Scientist: The target is a polyketide cyclase/dehydrase/lipid transport protein from Streptomycetaceae.

Target sequence: MSTLEEQIDIAAPVLAAWEQLHRVHEYPRFVDGVRSAHPHGRNLAHLGVAVGDAERSVDTEITDRGRGRVMAWRTLDSLRLSGAFALLPLDPRHTRLQIRVEYDPEAVHRAFGGPRGFAQAGAIERTVRADLRHFRELVEARVGAADGPPQEP

Starting minibinder: MSEKELFELVDKYFSPKDARKVKELIKALKDEGLTAEEIKEILEEVANIKMKLFMREDLNEEALDLIDDLIDISMAYRKKLKRQARKERQ

Folding the sequences together gives this model.
């Protein structure tokens, strides 16, 4: 089993980040390799994940913890991929998002195989960091729209 | 909940090192003796403890709720200090 930990600071209130995390149908907008995401209630999501030119279905269980500050998830199949998002309010307008992912590198390689999957630890880390930056952009844009558009590049 | 009951929960769910730090934070917040920077450092430390704990399947919701309560109290304390510093300058 391998563990990945990453974090990013977001210029948004903690509730805005929390609400965006729960917009499961929007995950294709920021999670690389997720082509579709369909929530089933509050506890389940059906994901379509790219594997080369094909798509693999992944069912995921979602559990909210810690009074709306932790969103845990795990795959329900042999992939054995699990993780959580945790939010820390830094001030009323800034939030730290922390992610921890636990995965079996052999199982991930078997399921997604080849150089375009999560076969290499360095590639996984770069992908997760990019996804976090895209998530930040999405949340910050939504907060900016609610407060009036910022004059940003 | 009493301080005694709170410390018993802390001892139940945290390593001895982390439990000591959490108890120190609780006491300091009651005594209002912390600077804004000290509170920021404590928040980062509590967040690191939270990061290690929130993936554990055996961790019950009371421990996670305690961590979130301490974060919320610390944030309120920082806000109070910021307002007091601004008022004293005027």
């Amino acid at each position: 089993m391998s563990t990945l930990e990453e974090q990013i600071d977001i210029a948004a209130p903690v509730l805005a980040a929390w609400e965006q995390l729960h917009r499961v149908h929007e995950y294709p907008r920021f999670v690389d390799g997720v082509r579709s995401a369909h929530p089933h209630g509050r506890n389940l999501a059906h994901l379509g994940v790219a594997v080369g030119d094909a798509e693999r279905s992944v069912d995921t269980e979602i559990t909210d913890r810690g009074r709306g500050r932790v969103m845990a998830w795990r795959t329900l199949d042999s992939l054995r991929l699990s993780g959580a998002f945790a939010l820390l309010p830094l001030d009323p307008r800034h939030t730290r998002l922390q992610i921890r992912v636990e995965y079996d590198p052999e199982a991930v390689h078997r399921a997604f195989g080849g150089p375009r999957g999560f076969a290499q630890a360095g590639a996984i880390e770069r992908t997760v960091r990019a996804d976090l930056r895209h998530f930040r952009e999405l949340v910050e844009a939504r907060v900016g729209a609610a407060d009036g558009p910022p004059q940003e590049p | 909940m009493s301080e005694k009951e709170l410390f018993e929960l802390v001892d139940k769910y945290f390593s001895p090192k982390d439990a000591r730090k959490v108890k120190e934070l609780i006491k300091a917040l009651k005594d209002e003796g912390l600077t804004a920077e000290e509170i920021k450092e404590i928040l980062e430390e509590v967040a690191n403890i939270k990061m290690k704990l929130f993936m554990r399947e055996d961790l019950n919701e009371e421990a996670l709720d305690l961590i979130d309560d301490l974060i919320d109290i610390s944030m309120a304390y920082r806000k109070k200090l910021k307002r007091q510093a601004r008022k004293e300058r005027q």

All structures here are computer models, and the binding outcomes are predicted rather than measured.

Binder K50 only grazes target R69, V70, A86 and L87. Does K50I compromise recognition of the target?

Colleague: No, predicted recognition improves greatly. I50 rests against target L88, and the binder shifts, bringing its M51 onto target A86 and its F54 onto target R69, away from A84 and R100. A branched hydrocarbon probably suits this nonpolar strand surface better than a charged lysine. K50I becomes the baseline.

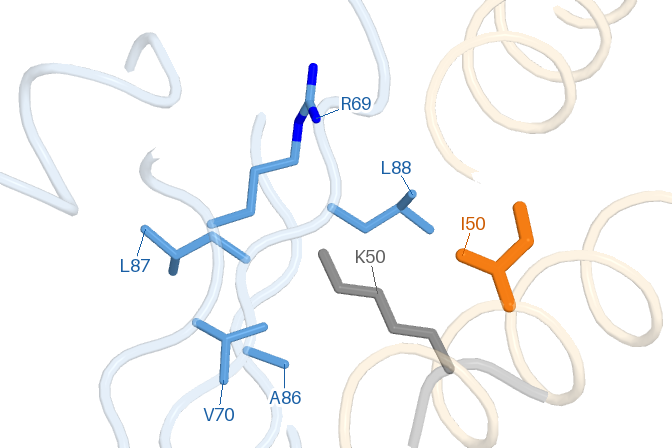
K50I, with the old side chain gray, the new one orange, and target R69, V70, A86, L87 and L88 blue. Throughout, dashed lines are the polar contacts of just the one model drawn; the text counts only contacts that most of the models share.

Scientist: Binder R56 makes a backbone hydrogen bond to target R65, while binder R78 touches target L90 and sits near the like-charged R96. Does R56A+R78L strengthen or weaken the complex?

Colleague: It does neither in the prediction. In a different pose, the A56 backbone bonds to target R100, and L78 meets target P89, D91 and P92. The new contacts may simply offset the old. The baseline stays.

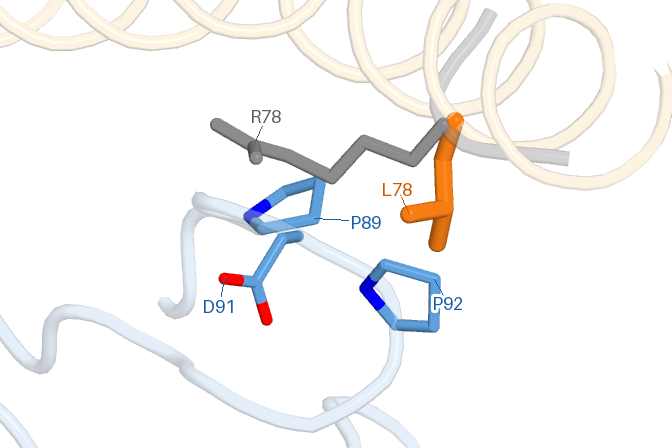
R78L near target P89, D91 and P92, with the old binder laid onto the new pose.

Scientist: Binder E44 forms a salt bridge with target R96, and binder D68 with target R67 and R69. Before I put E44Q+D68N on the order sheet, does it hurt binding?

Colleague: Yes, predicted binding suffers badly, and the variant has no reliable placement. Amides keep roughly the same shape but lack the negative charge, which likely matters opposite these arginines. I can't divide the loss between the mutations.

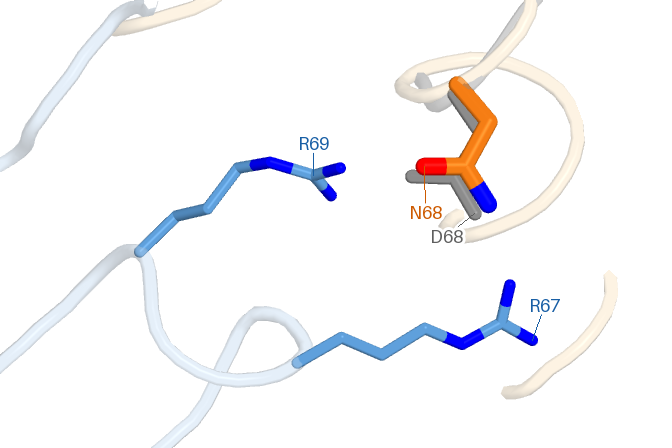
D68N overlaid on the earlier pose, beside target R67 and R69.

Scientist: Back to binder R56, in the loop whose backbone bonds to target R65. Does R56E reduce binding?

Colleague: Yes, it sharply reduces predicted binding, leaving the arrangement uncertain. Alanine is tolerated here alongside R78L, so gaining an acid may matter more than losing arginine. The backbone contact doesn't explain why.

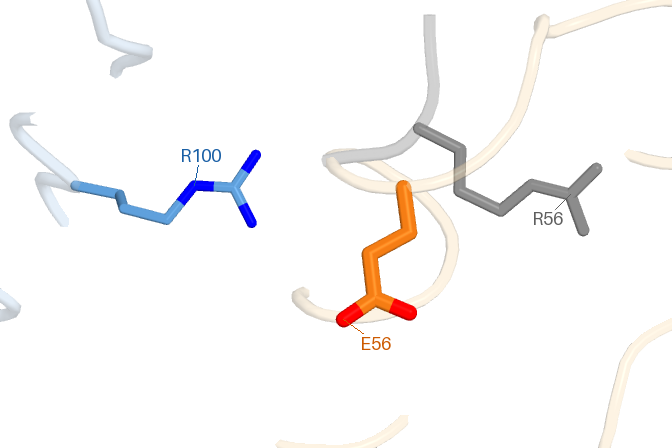
R56E overlaid on the earlier pose, with target R100.

Scientist: Binder I71, on helix 4, lies against target L88 and P89. Does I71W compromise recognition?

Colleague: Yes, predicted recognition is severely compromised, and no convincing complex emerges. Tryptophan is hydrophobic too, but its rigid double ring is probably too large for the space isoleucine occupies.

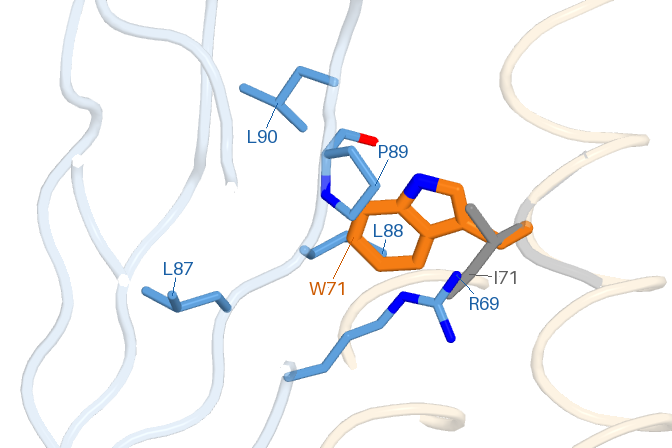
I71W overlaid on the earlier pose, among target R69, L87, L88, P89 and L90.

Scientist: On binder helix 3, M51 touches target A86 and Q98, and F54 touches target R69, V70 and A86. Does M51W+F54Y strengthen or weaken the complex?

Colleague: It weakens the modelled complex greatly, with no dependable pose to inspect. Both side chains grow, and tyrosine adds a hydroxyl that needs a partner if buried. Crowding against the target's strands is plausible, but either mutation could be responsible.

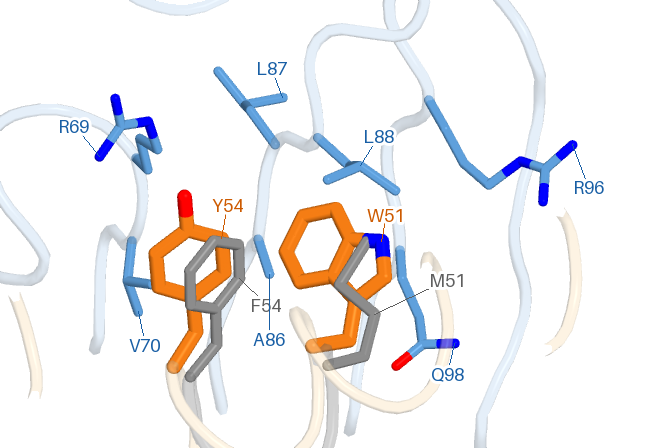
M51W+F54Y overlaid on the earlier pose, facing target R69, V70, A86, L88, R96 and Q98.

Scientist: Binder F54 still sits on target R69, V70 and A86, whereas binder I73 has no steady contact with the target. Before I order F54M+I73V, does it hurt binding?

Colleague: No, it's actually predicted to help a great deal. M54 keeps the contact with target R69 and reaches L88, while binder V73 stays out of the interface. Flexible methionine may fit the strands better than a rigid ring, though an indirect effect of V73 can't be excluded. Both mutations join K50I in the baseline.

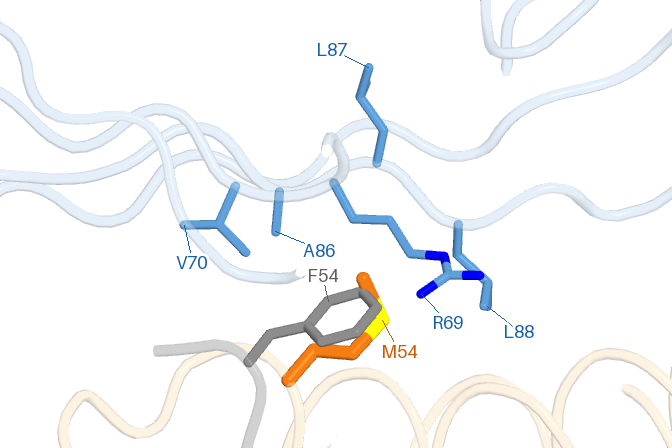
F54M with target R69, V70, A86, L87 and L88.

Scientist: Binder E44, on helix 3, pairs with target R96 but also lies near the target's acidic D9. Does E44Y reduce binding?

Colleague: Yes, it reduces predicted binding. Y44 finds no lasting partner on the target. Losing the salt bridge apparently outweighs any relief from repulsion by D9.

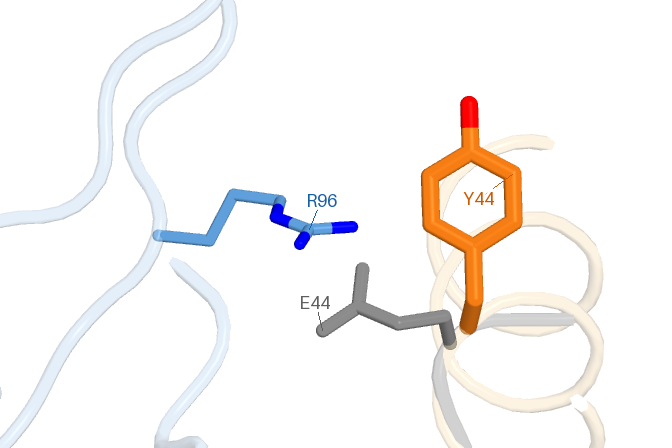
E44Y with target R96.

Scientist: Binder M75, on helix 4, leans on target D91 and P92. Does M75K compromise recognition?

Colleague: No, predicted recognition is essentially unaffected. K75 makes no persistent contact, even with the acidic D91. Binder M55 picks up target I99, while binder M51 and I71 lose target L88 and P89, respectively. The packing of M75 seems dispensable, but with no gain the baseline stays.

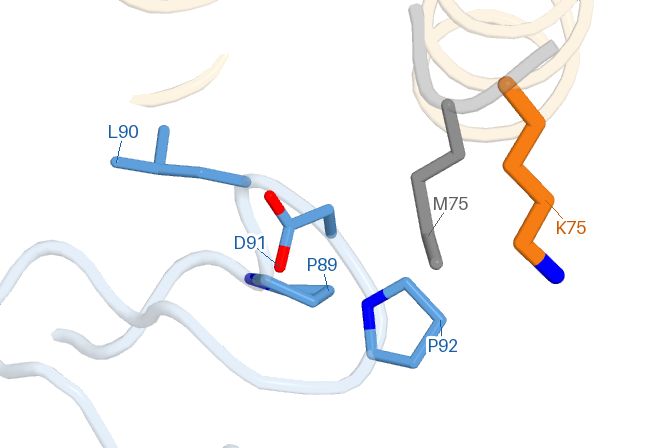
M75K with target P89, L90, D91 and P92.

Scientist: In the baseline, binder I71 contacts target R69, L88 and P89. Does I71V strengthen or weaken the complex?

Colleague: Neither, according to the prediction. V71 retains only target P89, and binder M54 loses target L88. This site seems to tolerate trimming by one carbon far better than the bulk of tryptophan. The baseline keeps isoleucine.

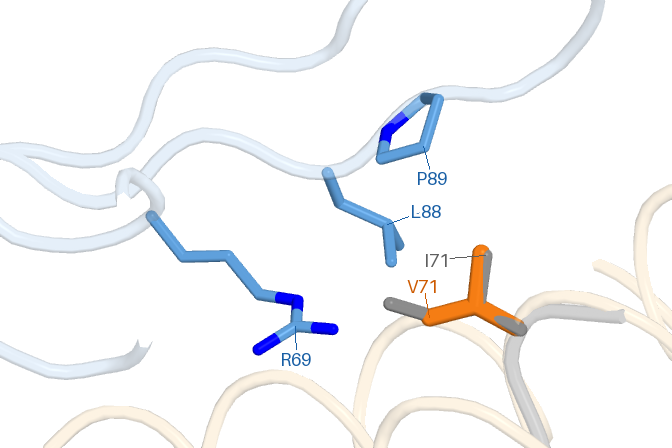
I71V with target R69, L88 and P89.

Scientist: Binder M51 lies across target A86, L88 and Q98. Before M51F goes on the order sheet, does it hurt binding?

Colleague: No, it helps predicted binding. F51 keeps those partners and adds target R96. Binder M54 also gains target V70, although binder R78 now sits near the positive R96. A flat phenyl ring probably covers this strand surface more fully. M51F enters the baseline.

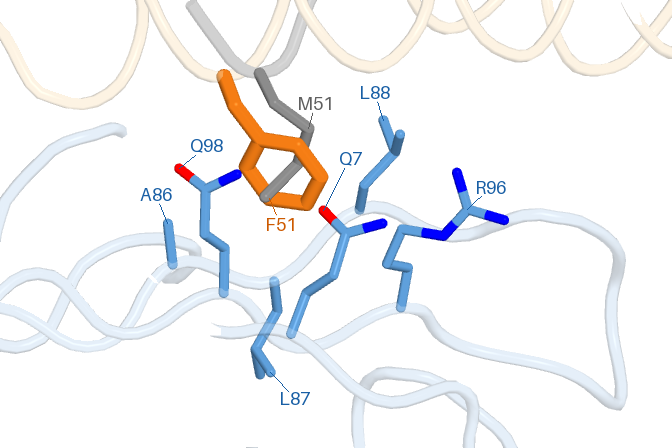
M51F with target Q7, A86, L87, L88, R96 and Q98.

Scientist: Binder E44 still has its salt bridge to target R96. Does E44F reduce binding?

Colleague: Yes, computed binding drops. F44 has no stable target contact, and binder K82 loses its salt bridge to target D91, though binder R78 gains a hydrogen bond to the backbone of target L90. As with tyrosine, a ring seems a poor substitute for the charge pair.

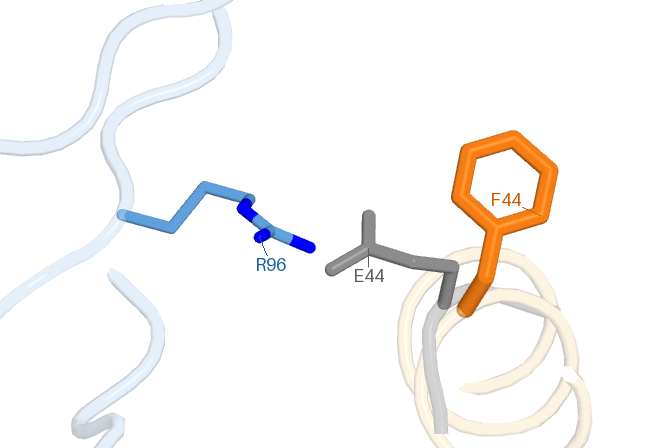
E44F with target R96.

Scientist: Binder F51 covers target A86, L88, R96 and Q98, and binder K82 pairs with target D91. Does F51P+K82L compromise recognition?

Colleague: Yes, predicted recognition is heavily compromised. P51 reaches only target Q98, L82 has no steady partner, and binder E61 loses its backbone hydrogen bond to target R67. Proline offers less surface and may distort helix 3, while leucine can't form a salt bridge. This variant doesn't separate their effects.

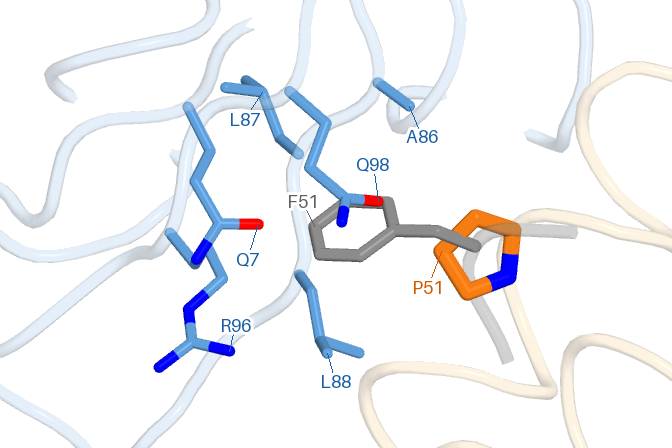
F51P with target Q7, A86, L87, L88, R96 and Q98.

Scientist: Take binder K82 alone, on helix 4, with that bridge to target D91. Does K82Y strengthen or weaken the complex?

Colleague: It's predicted to do neither. Y82 lies against target D91 and hydrogen bonds to it. Binder R78 bonds to the backbone of target L90 and is no longer close to R96. These changes may compensate for the lost salt bridge. The baseline keeps lysine.

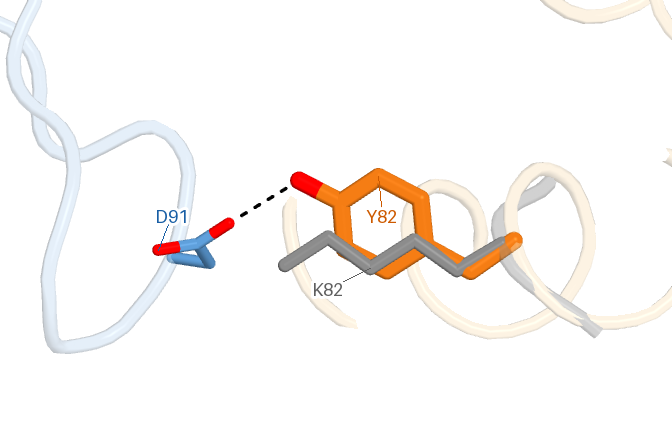
K82Y with target D91.

Scientist: Binder F51 again, resting on target A86, L88, R96 and Q98. Before I order F51N, tell me: does it hurt binding?

Colleague: Yes, predicted binding suffers greatly, and the binder can't be placed with confidence. Small, polar asparagine probably can't supply the nonpolar surface that methionine or phenylalanine brings here.

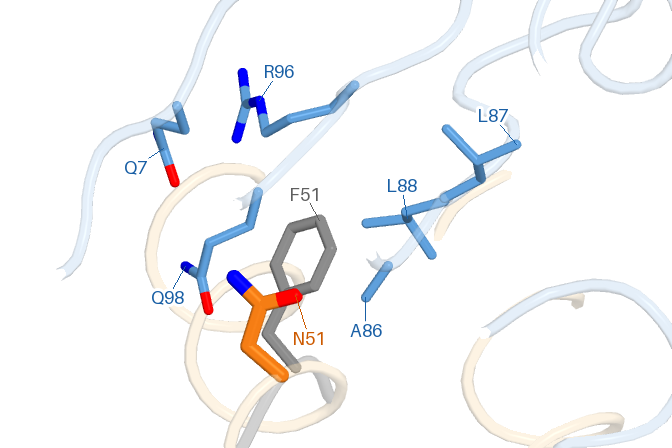
F51N overlaid on the earlier pose, with target Q7, A86, L87, L88, R96 and Q98.

Scientist: Binder E61, on helix 4, holds R67 in a target loop through a salt bridge and a backbone hydrogen bond. Does E61Y reduce binding?

Colleague: Yes, it's predicted to reduce it. Y61 only brushes R67, and both interactions are gone. That arginine seems to prefer an acidic partner to an uncharged ring.

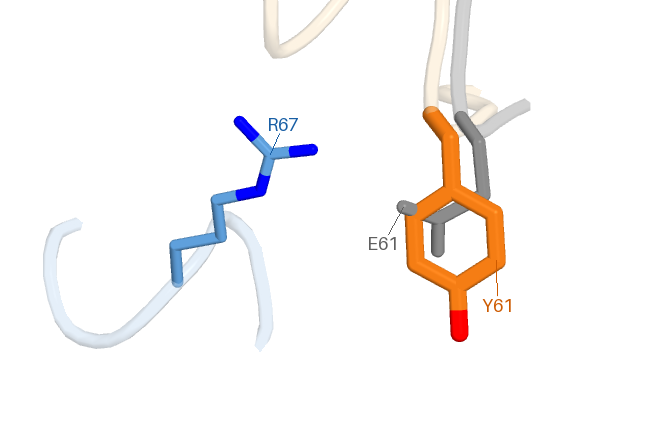
E61Y with target R67.

Scientist: Which design comes out best overall?

Colleague: The one carrying K50I+M51F+F54M+I73V. It is predicted to bind far better than the start, with a confidently modelled interface.

Final sequence: MSEKELFELVDKYFSPKDARKVKELIKALKDEGLTAEEIKEILEEVANIIFKLMMREDLNEEALDLIDDLIDVSMAYRKKLKRQARKERQ

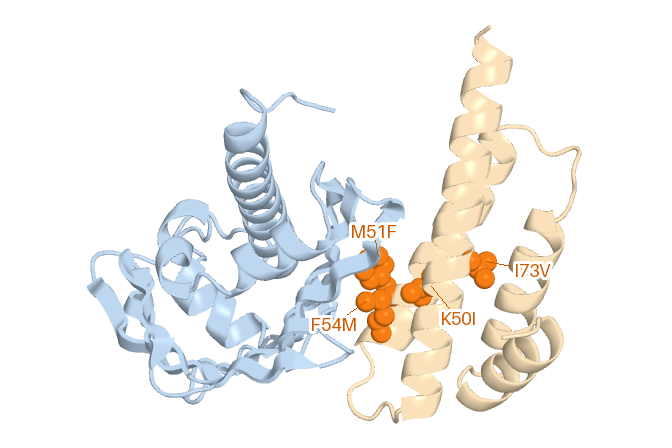
The whole final complex, with the target pale blue, the binder pale orange and the side chains changed by K50I+M51F+F54M+I73V as orange spheres.

Scientist: So what does this target want from a binder?

Colleague: The predictions favor a hydrophobic patch against the target's strands, around V70, A86 and L88. On binder helix 3, that means isoleucine at 50, phenylalanine at 51 and probably methionine at 54, whose benefit appears only together with I73V. Binder M55 extends the patch, and position 71 on helix 4 suits a modest branched side chain, isoleucine or valine.

Around that patch, they favor acids facing the target's arginines: binder E44 opposite target R96, E61 opposite target R67, and D68 opposite target R67 and R69. Binder D65 also pairs with R67, though the direct evidence is for E44 and E61. Farther along helix 4 there is more freedom, since M75K, K82Y and, in company with R56A, R78L change little.

They argue against aromatic rings at binder 44 or 61, asparagine at 51, tryptophan at 71 and glutamate at 56, so an acid isn't welcome everywhere on this arginine-rich surface. They also disfavor E44Q+D68N, M51W+F54Y and F51P+K82L, each judged only as a pair.